Mutations in a minibinder against integration host factor subunit beta

Target, bacterial integration host factor subunit beta: MTKSELCEHLAEQTGTLNKKEAELVVNCVFDSIREALAKGERVEIRGFGSFSIRERDARQARNPKTGEAVNIPDKKVPFFKTGKELRELVDG

Starting binder: GPGDSPESDARFMEFVEELAENNDEGMSVAEVETMILLTYEIIQMRVIEKYGYKSPEHLHRLAKAYVKEAAEEYKRSQ

Folding the sequences together gives this model.
């Protein structure tokens, strides 16, 4: 399913939005989720899943002169976890 | 199309690809894209169901509020 196909589907289901209006709402939701994740927040869609940030490739290194452990946080990445209801829709 | 930009589509696909790269469930890019798009569908339907539709600007504000509330509910449950 593409973004354009979703927008057409939403317009047909609601009967109150045209495709352009559906596109605006989809973009709004996407940007709002991205903004929440940029703040380090988690967005939970009850019954369906959640969007969160995880740290990836974090590793521990040692200072070669002192021997002290140094944590090197590497990268924050978006992470989506499916809920039971959404997984059943995808798996069929 | 009108109202969309190549930058917006590129950002969307970048997000999908990052989620696919980092998911624990072995999902493909196509499966992740489908799941995200179904999630958007659900949010929009819940907002329209609860508040009705008045205008695109009104729905836009309600969709933003929905996401903020979902984030705040998680914080309270911690």
């Amino acid at each position: 399913m593409t973004k354009s196909e979703l927008c057409e589907h939403l317009a047909e289901q609601t009967g109150t939005l045209n495709k352009k209006e559906a596109e605006l709402v989809v973009n709004c939701v996407f940007d709002s989720i991205r903004e929440a994740l940029a703040k380090g927040e988690r967005v939970e869609i009850r019954g369906f899943g959640s969007f969160s940030i995880r740290e990836r490739d974090a590793r521990q290194a040692r200072n070669p002169k002192t021997g002290e452990a140094v944590n090197i946080p590497d990268k924050k990445v978006p992470f989506f976890k499916t809920g039971k209801e959404l997984r059943e829709l995808v798996d069929g | 199309g009108p109202g969309d930009s190549p930058e917006s589509d590129a950002r969307f696909m970048e997000f999908v690809e990052e989620l696919a790269e980092n998911n624990d469930e072995g999902m493909s890019v196509a499966e992740v894209e489908t799941m995200i798009l179904l999630t958007y569908e659900i949010i929009q339907m819940r907002v329209i169901e609860k508040y009705g539709y008045k205008s695109p600007e009104h729905l836009h504000r309600l969709a933003k509020a929905y996401v903020k509330e979902a984030a705040e509910e998680y914080k309270r449950s911690q």

Every structure and effect reported here was computationally predicted rather than measured.

1. Relative to the starting binder, L37A did not appreciably alter the predicted association with the target. In the binder's second helix, L37 had rested against target T2, K3 and L6, whereas alanine only grazed target M1 and L6. Contacts also shifted elsewhere, and a new backbone hydrogen bond from binder N22 to target F80 may have helped offset the losses. The mutation was not kept.

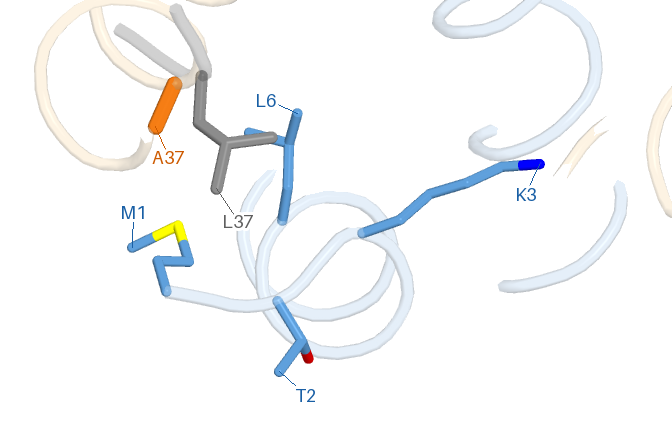
L37A beside target M1, T2, K3 and L6, with the old side chain gray, the new one orange and target residues blue. Only one of the repeated predictions is pictured each time, with dashes for its possible hydrogen bonds; some don't hold up in repeat predictions, and the text doesn't count them.

2. Relative to the running best, still the starting binder, the L19V candidate was predicted to bind better. In the first helix, valine retained leucine's contacts with target P78 and F80 but lost F79. The shorter side chain may have let the binder settle differently, since new contacts with target M1, K3 and L6 appeared elsewhere while others lapsed. This candidate became the running best.

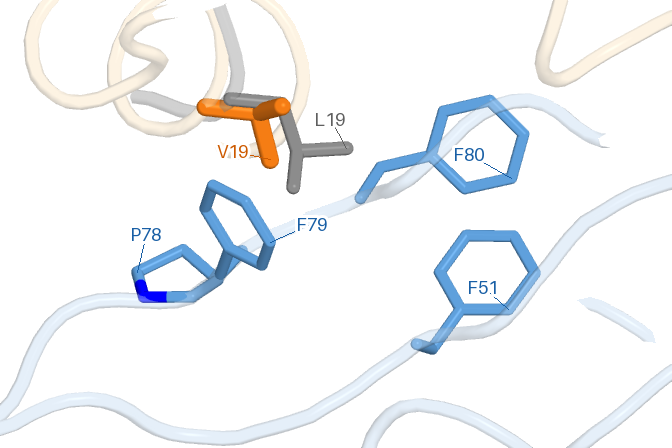
L19V beside target F51, P78, F79 and F80.

3. When M35A was assessed, the modelled binder performed like the running best. The second-helix methionine had lain against target F80, T82, L86 and V90. Alanine still reached F80 and L86, and binder E31 picked up target V90, which may explain why the long side chain was dispensable. Methionine was retained.

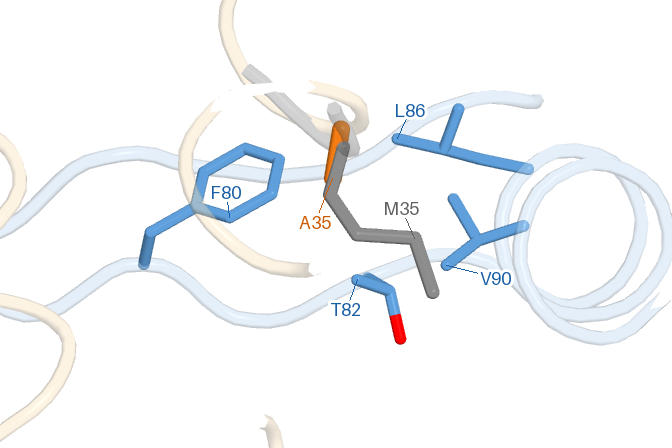
M35A with target F80, T82, L86 and V90.

4. Relative to the running best, Y53T left the computed association essentially unchanged. The tyrosine, in a binder loop, had touched target T16 and L17; threonine touched only T16. Binder L59 took up the contact with target L17, possibly compensating for the missing ring. The mutation was not carried forward.

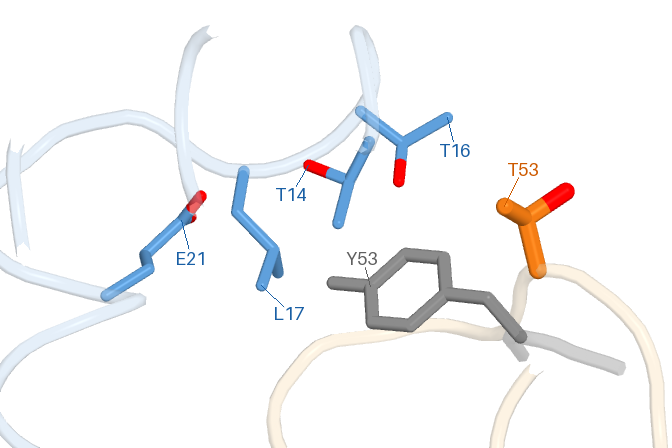
Y53T near target T14, T16, L17 and E21.

5. The E18G candidate was expected to bind worse than the running best. In the first helix, E18 had formed a salt bridge with target K75 and leaned on target P78. The mutant could not be placed reliably on the target, so its contacts were unknown. Glycine removes the side chain and tends to destabilize helices, and either effect could have contributed. It was set aside.

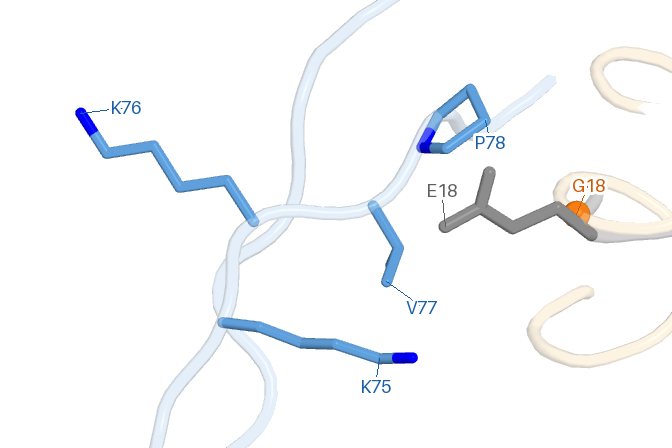
E18G alongside target K75, K76, V77 and P78.

6. E18F was assessed at the same position, and in the prediction it fell far short of the running best. No dependable binding arrangement emerged. Phenylalanine could not replace the salt bridge to target K75, and its rigid ring may have been too bulky beside target P78. Glutamate stayed.

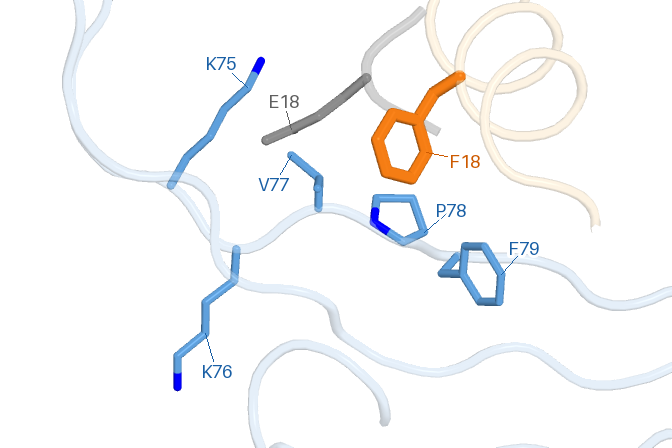
E18F alongside the target stretch from K75 to F79.

7. Relative to the running best, E33F greatly weakened the predicted association. This second-helix glutamate had only brushed target M1, T2 and K3, and the mutant complex was too uncertain to interpret. The contacts therefore did not explain the loss, although crowding of the target's N-terminus was one possibility. The mutation was discarded.

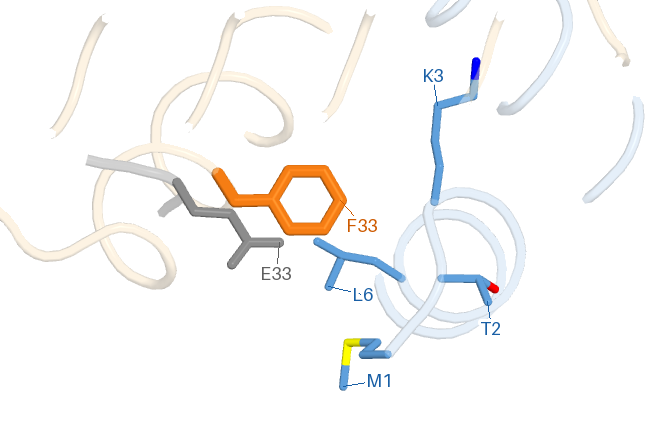
E33F near target M1, T2, K3 and L6.

8. The Y40I candidate was predicted to bind far better than the running best. From the second helix, tyrosine had contacted target V29, F30 and I33; isoleucine kept V29 and F30 and exchanged I33 for V26. A compact, wholly nonpolar side chain plausibly suited this hydrophobic helical surface better than a large ring bearing a hydroxyl. Y40I joined L19V in the running best.

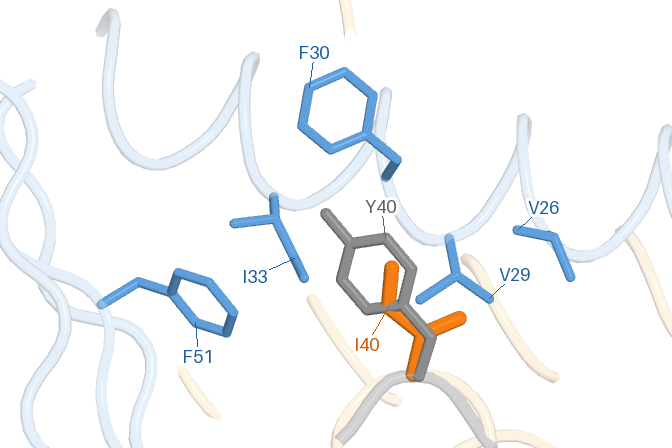
Y40I among target V26, V29, F30, I33 and F51.

9. S8A and M35A were assessed together, and the modelled binder performed on a par with the running best. In the first helix, binder A8 lost serine's hydrogen bond to target N27. In the second, binder A35 kept target L86 but gave up F80, T82 and V90. The lost contacts appeared to matter little in combination, and neither mutation was adopted.

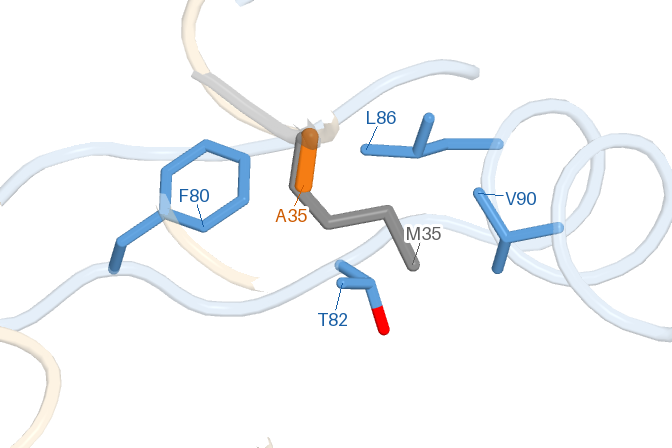
M35A beside target F80, T82, L86 and V90.

10. Relative to the running best, G1A with F15V weakened the computed association. The binder's first residue went from having no stable contact to skimming target K20. In the first helix, F15 had reached target F30, L37, F51 and P78, while valine lost L37 and F51 and gained R34. Reduced hydrophobic contact seemed the likelier cause, though the pair did not separate the two mutations. Both were dropped.

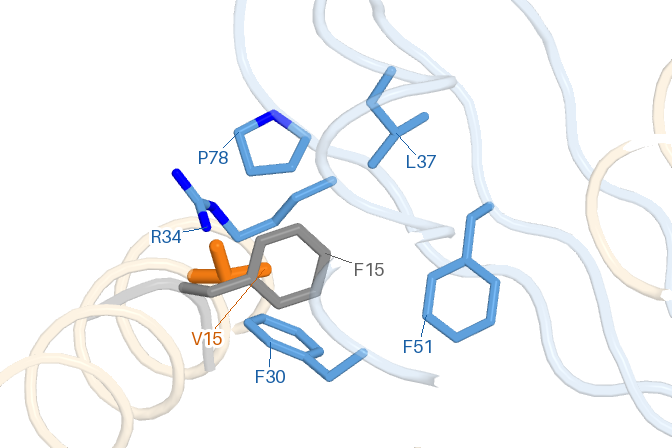
F15V among target F30, R34, L37, F51 and P78.

11. Assessed alone, F15L underperformed the running best in the prediction. Leucine held target F30 and P78 but did not reach L37 or F51, and the salt bridge from binder E18 to target K75 also disappeared. Hydrophobicity alone was apparently insufficient in a pocket that suited the reach of an aromatic ring. Phenylalanine was retained.

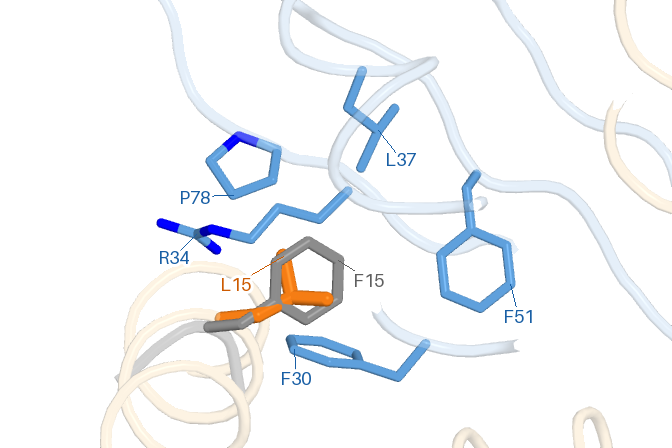
F15L with target F30, R34, L37, F51 and P78.

12. Relative to the running best, the A71E candidate was expected to bind worse. Alanine in the third helix had sat against target E41, and glutamate kept that contact while bringing two negative charges together. Repulsion was the likely cost, and a hydrogen bond gained between binder N22 and target R56 did not appear to offset it. Alanine stayed.

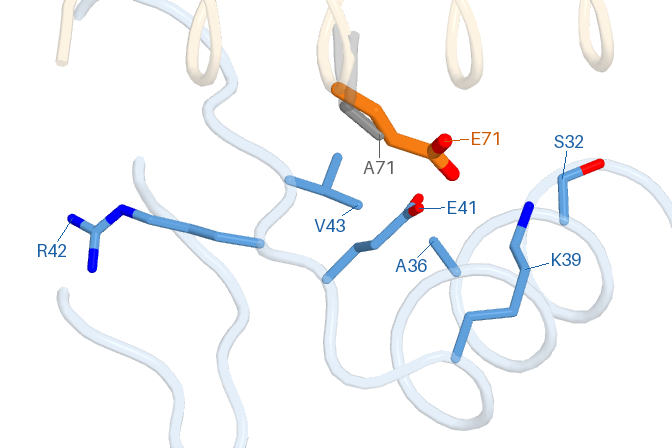
A71E near target S32, A36, K39, E41, R42 and V43.

13. E18L made little difference to the predicted association relative to the running best. Leucine lost the salt bridge to target K75 but stayed against P78, and binder N22 gained a hydrogen bond to target R56. Read alongside glycine and phenylalanine, both tried before Y40I, this suggested that a helix-compatible side chain of moderate size mattered more than charge. The mutation was not kept.

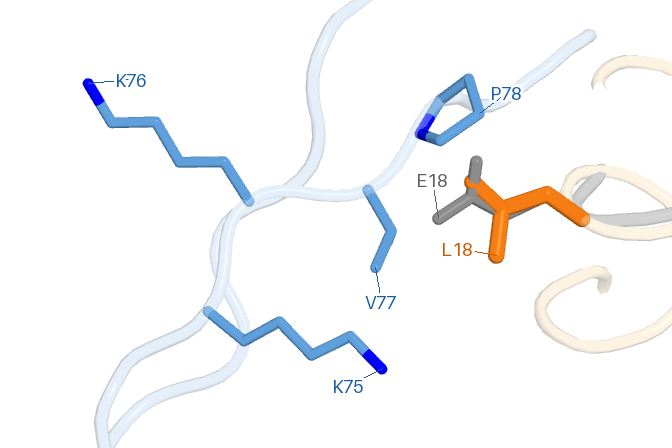
E18L beside target K75, K76, V77 and P78.

14. The candidate combining Q44W and H60A was predicted to bind better than the running best. In the second helix, glutamine had touched target L10 and V25; tryptophan added L17, A22 and V26 and a hydrogen bond to T14. In the third helix, alanine kept histidine's contact with target C28 and added V25. Binder Y53 also shifted, meeting target T14 and hydrogen bonding to T16. The indole plausibly filled a hydrophobic hollow, but neither mutation was tested alone, so the gain belonged to the pair. Both entered the running best.

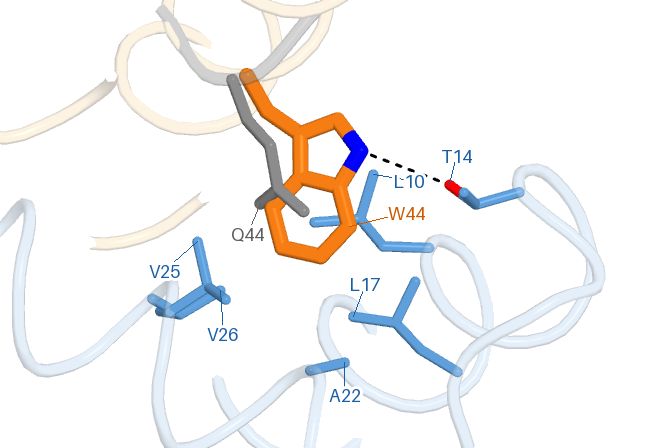
Q44W among target L10, T14, L17, A22, V25 and V26.

15. On assessment, I42A gave a modelled binder that performed like the running best. Both side chains met target F48 from the second helix, although binder T39 lost contact with target F80 in the mutant. A methyl group seemed sufficient at this position, but the running best kept isoleucine.

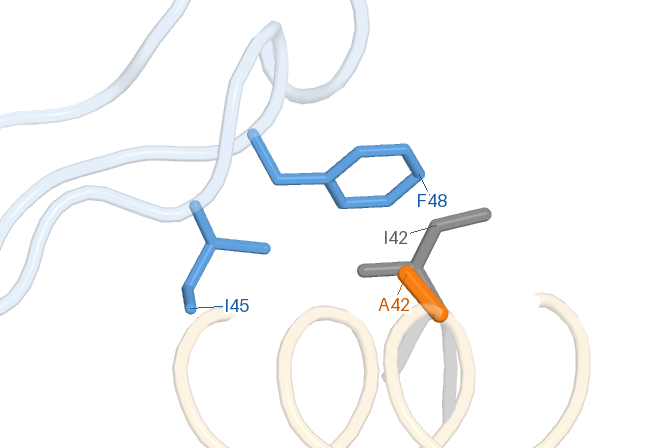
I42A next to target I45 and F48.

16. Relative to the running best, Y53H did not noticeably change the computed association. Histidine lay against target T14 and T16, without tyrosine's contact with L17 or its hydrogen bond to T16. Together with the threonine result, this implied a tolerant loop position. Tyrosine remained.

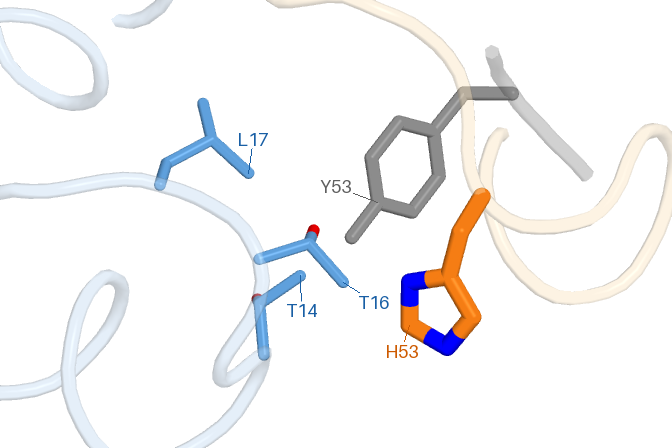
Y53H next to target T14, T16 and L17.

17. The M27Q candidate was expected to bind about as well as the running best. Methionine in this binder loop had pressed against target T82, which glutamine scarcely reached, and binder E25 lost its hydrogen bonds to the same residue. The loop's hold on target T82 thus seemed to contribute little. The mutation was not adopted.

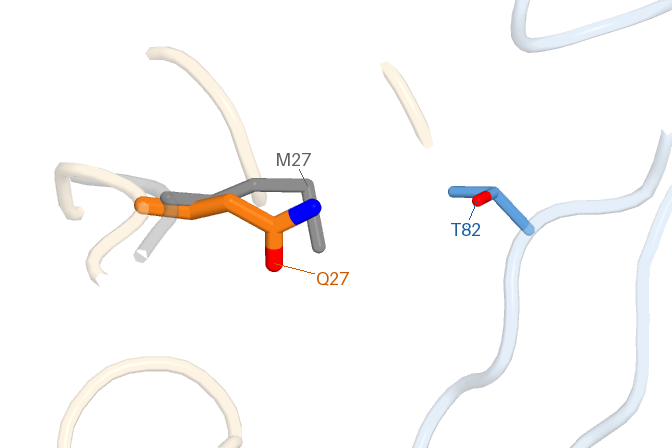
M27Q beside target T82.

18. When F15Q was assessed, the modelled binder underperformed the running best. Like valine and leucine, glutamine kept target F30 and P78 but lost L37 and F51. Binder V19 also parted from target F80. The recurring pattern suggested that the phenyl ring was needed to span this hydrophobic pocket, and phenylalanine was kept.

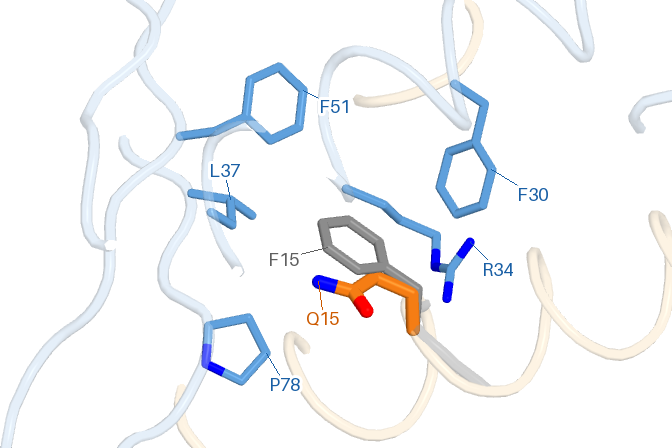
F15Q among target F30, R34, L37, F51 and P78.

19. Relative to the running best, D24T left the predicted association much as it was. Threonine preserved this loop residue's contact with target F79 but gave up aspartate's salt bridge to target R54, which therefore appeared dispensable. The mutation was not carried forward.

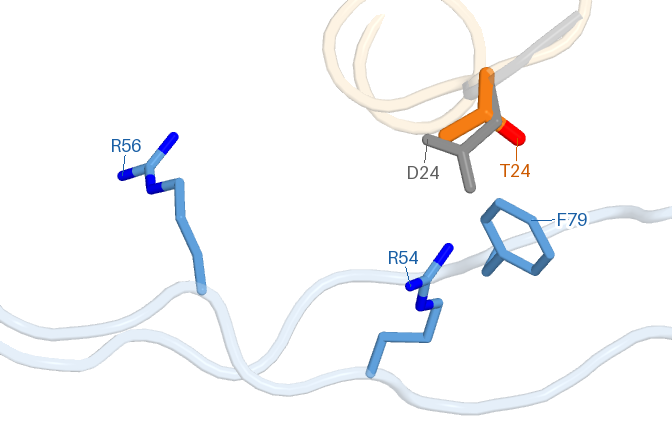
D24T near target R54, R56 and F79.

The best design overall was candidate 14, which carried L19V, Y40I, Q44W and H60A and was predicted to bind far better than the starting binder.

Its sequence: GPGDSPESDARFMEFVEEVAENNDEGMSVAEVETMILLTIEIIWMRVIEKYGYKSPEHLARLAKAYVKEAAEEYKRSQ

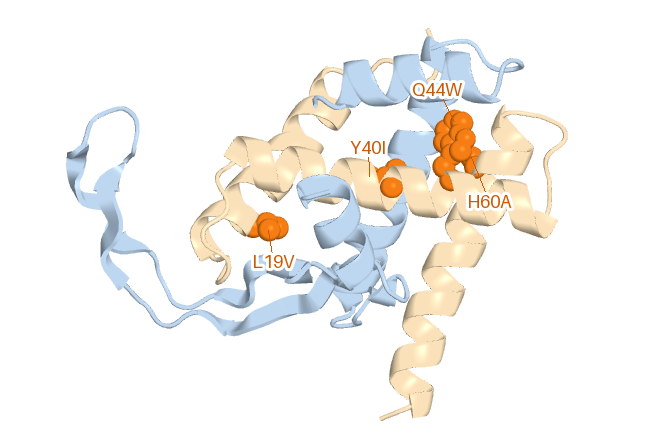
The whole final complex, with the target pale blue, the binder pale orange and side chains that differ from the start as orange spheres.

Overall, the predictions favored hydrophobic side chains sized to each patch of this target. On the binder's first helix, these were phenylalanine at 15, spanning target F30, L37, F51 and P78, and valine at 19, against target P78 and F80. The largest predicted gain came from isoleucine at binder position 40, facing target V26 and V29. Tryptophan at binder position 44 and alanine at 60 were favored as a pair around target V25. Binder position 18 accepted glutamate or leucine, and positions 8, 24, 27, 35, 37, 42 and 53 tolerated the substitutions tried, even where a salt bridge or hydrogen bond was lost. In the binder, the predictions disfavored smaller, nonaromatic residues at 15, glycine or phenylalanine at 18, phenylalanine at 33, and a negative charge at 71 beside target E41.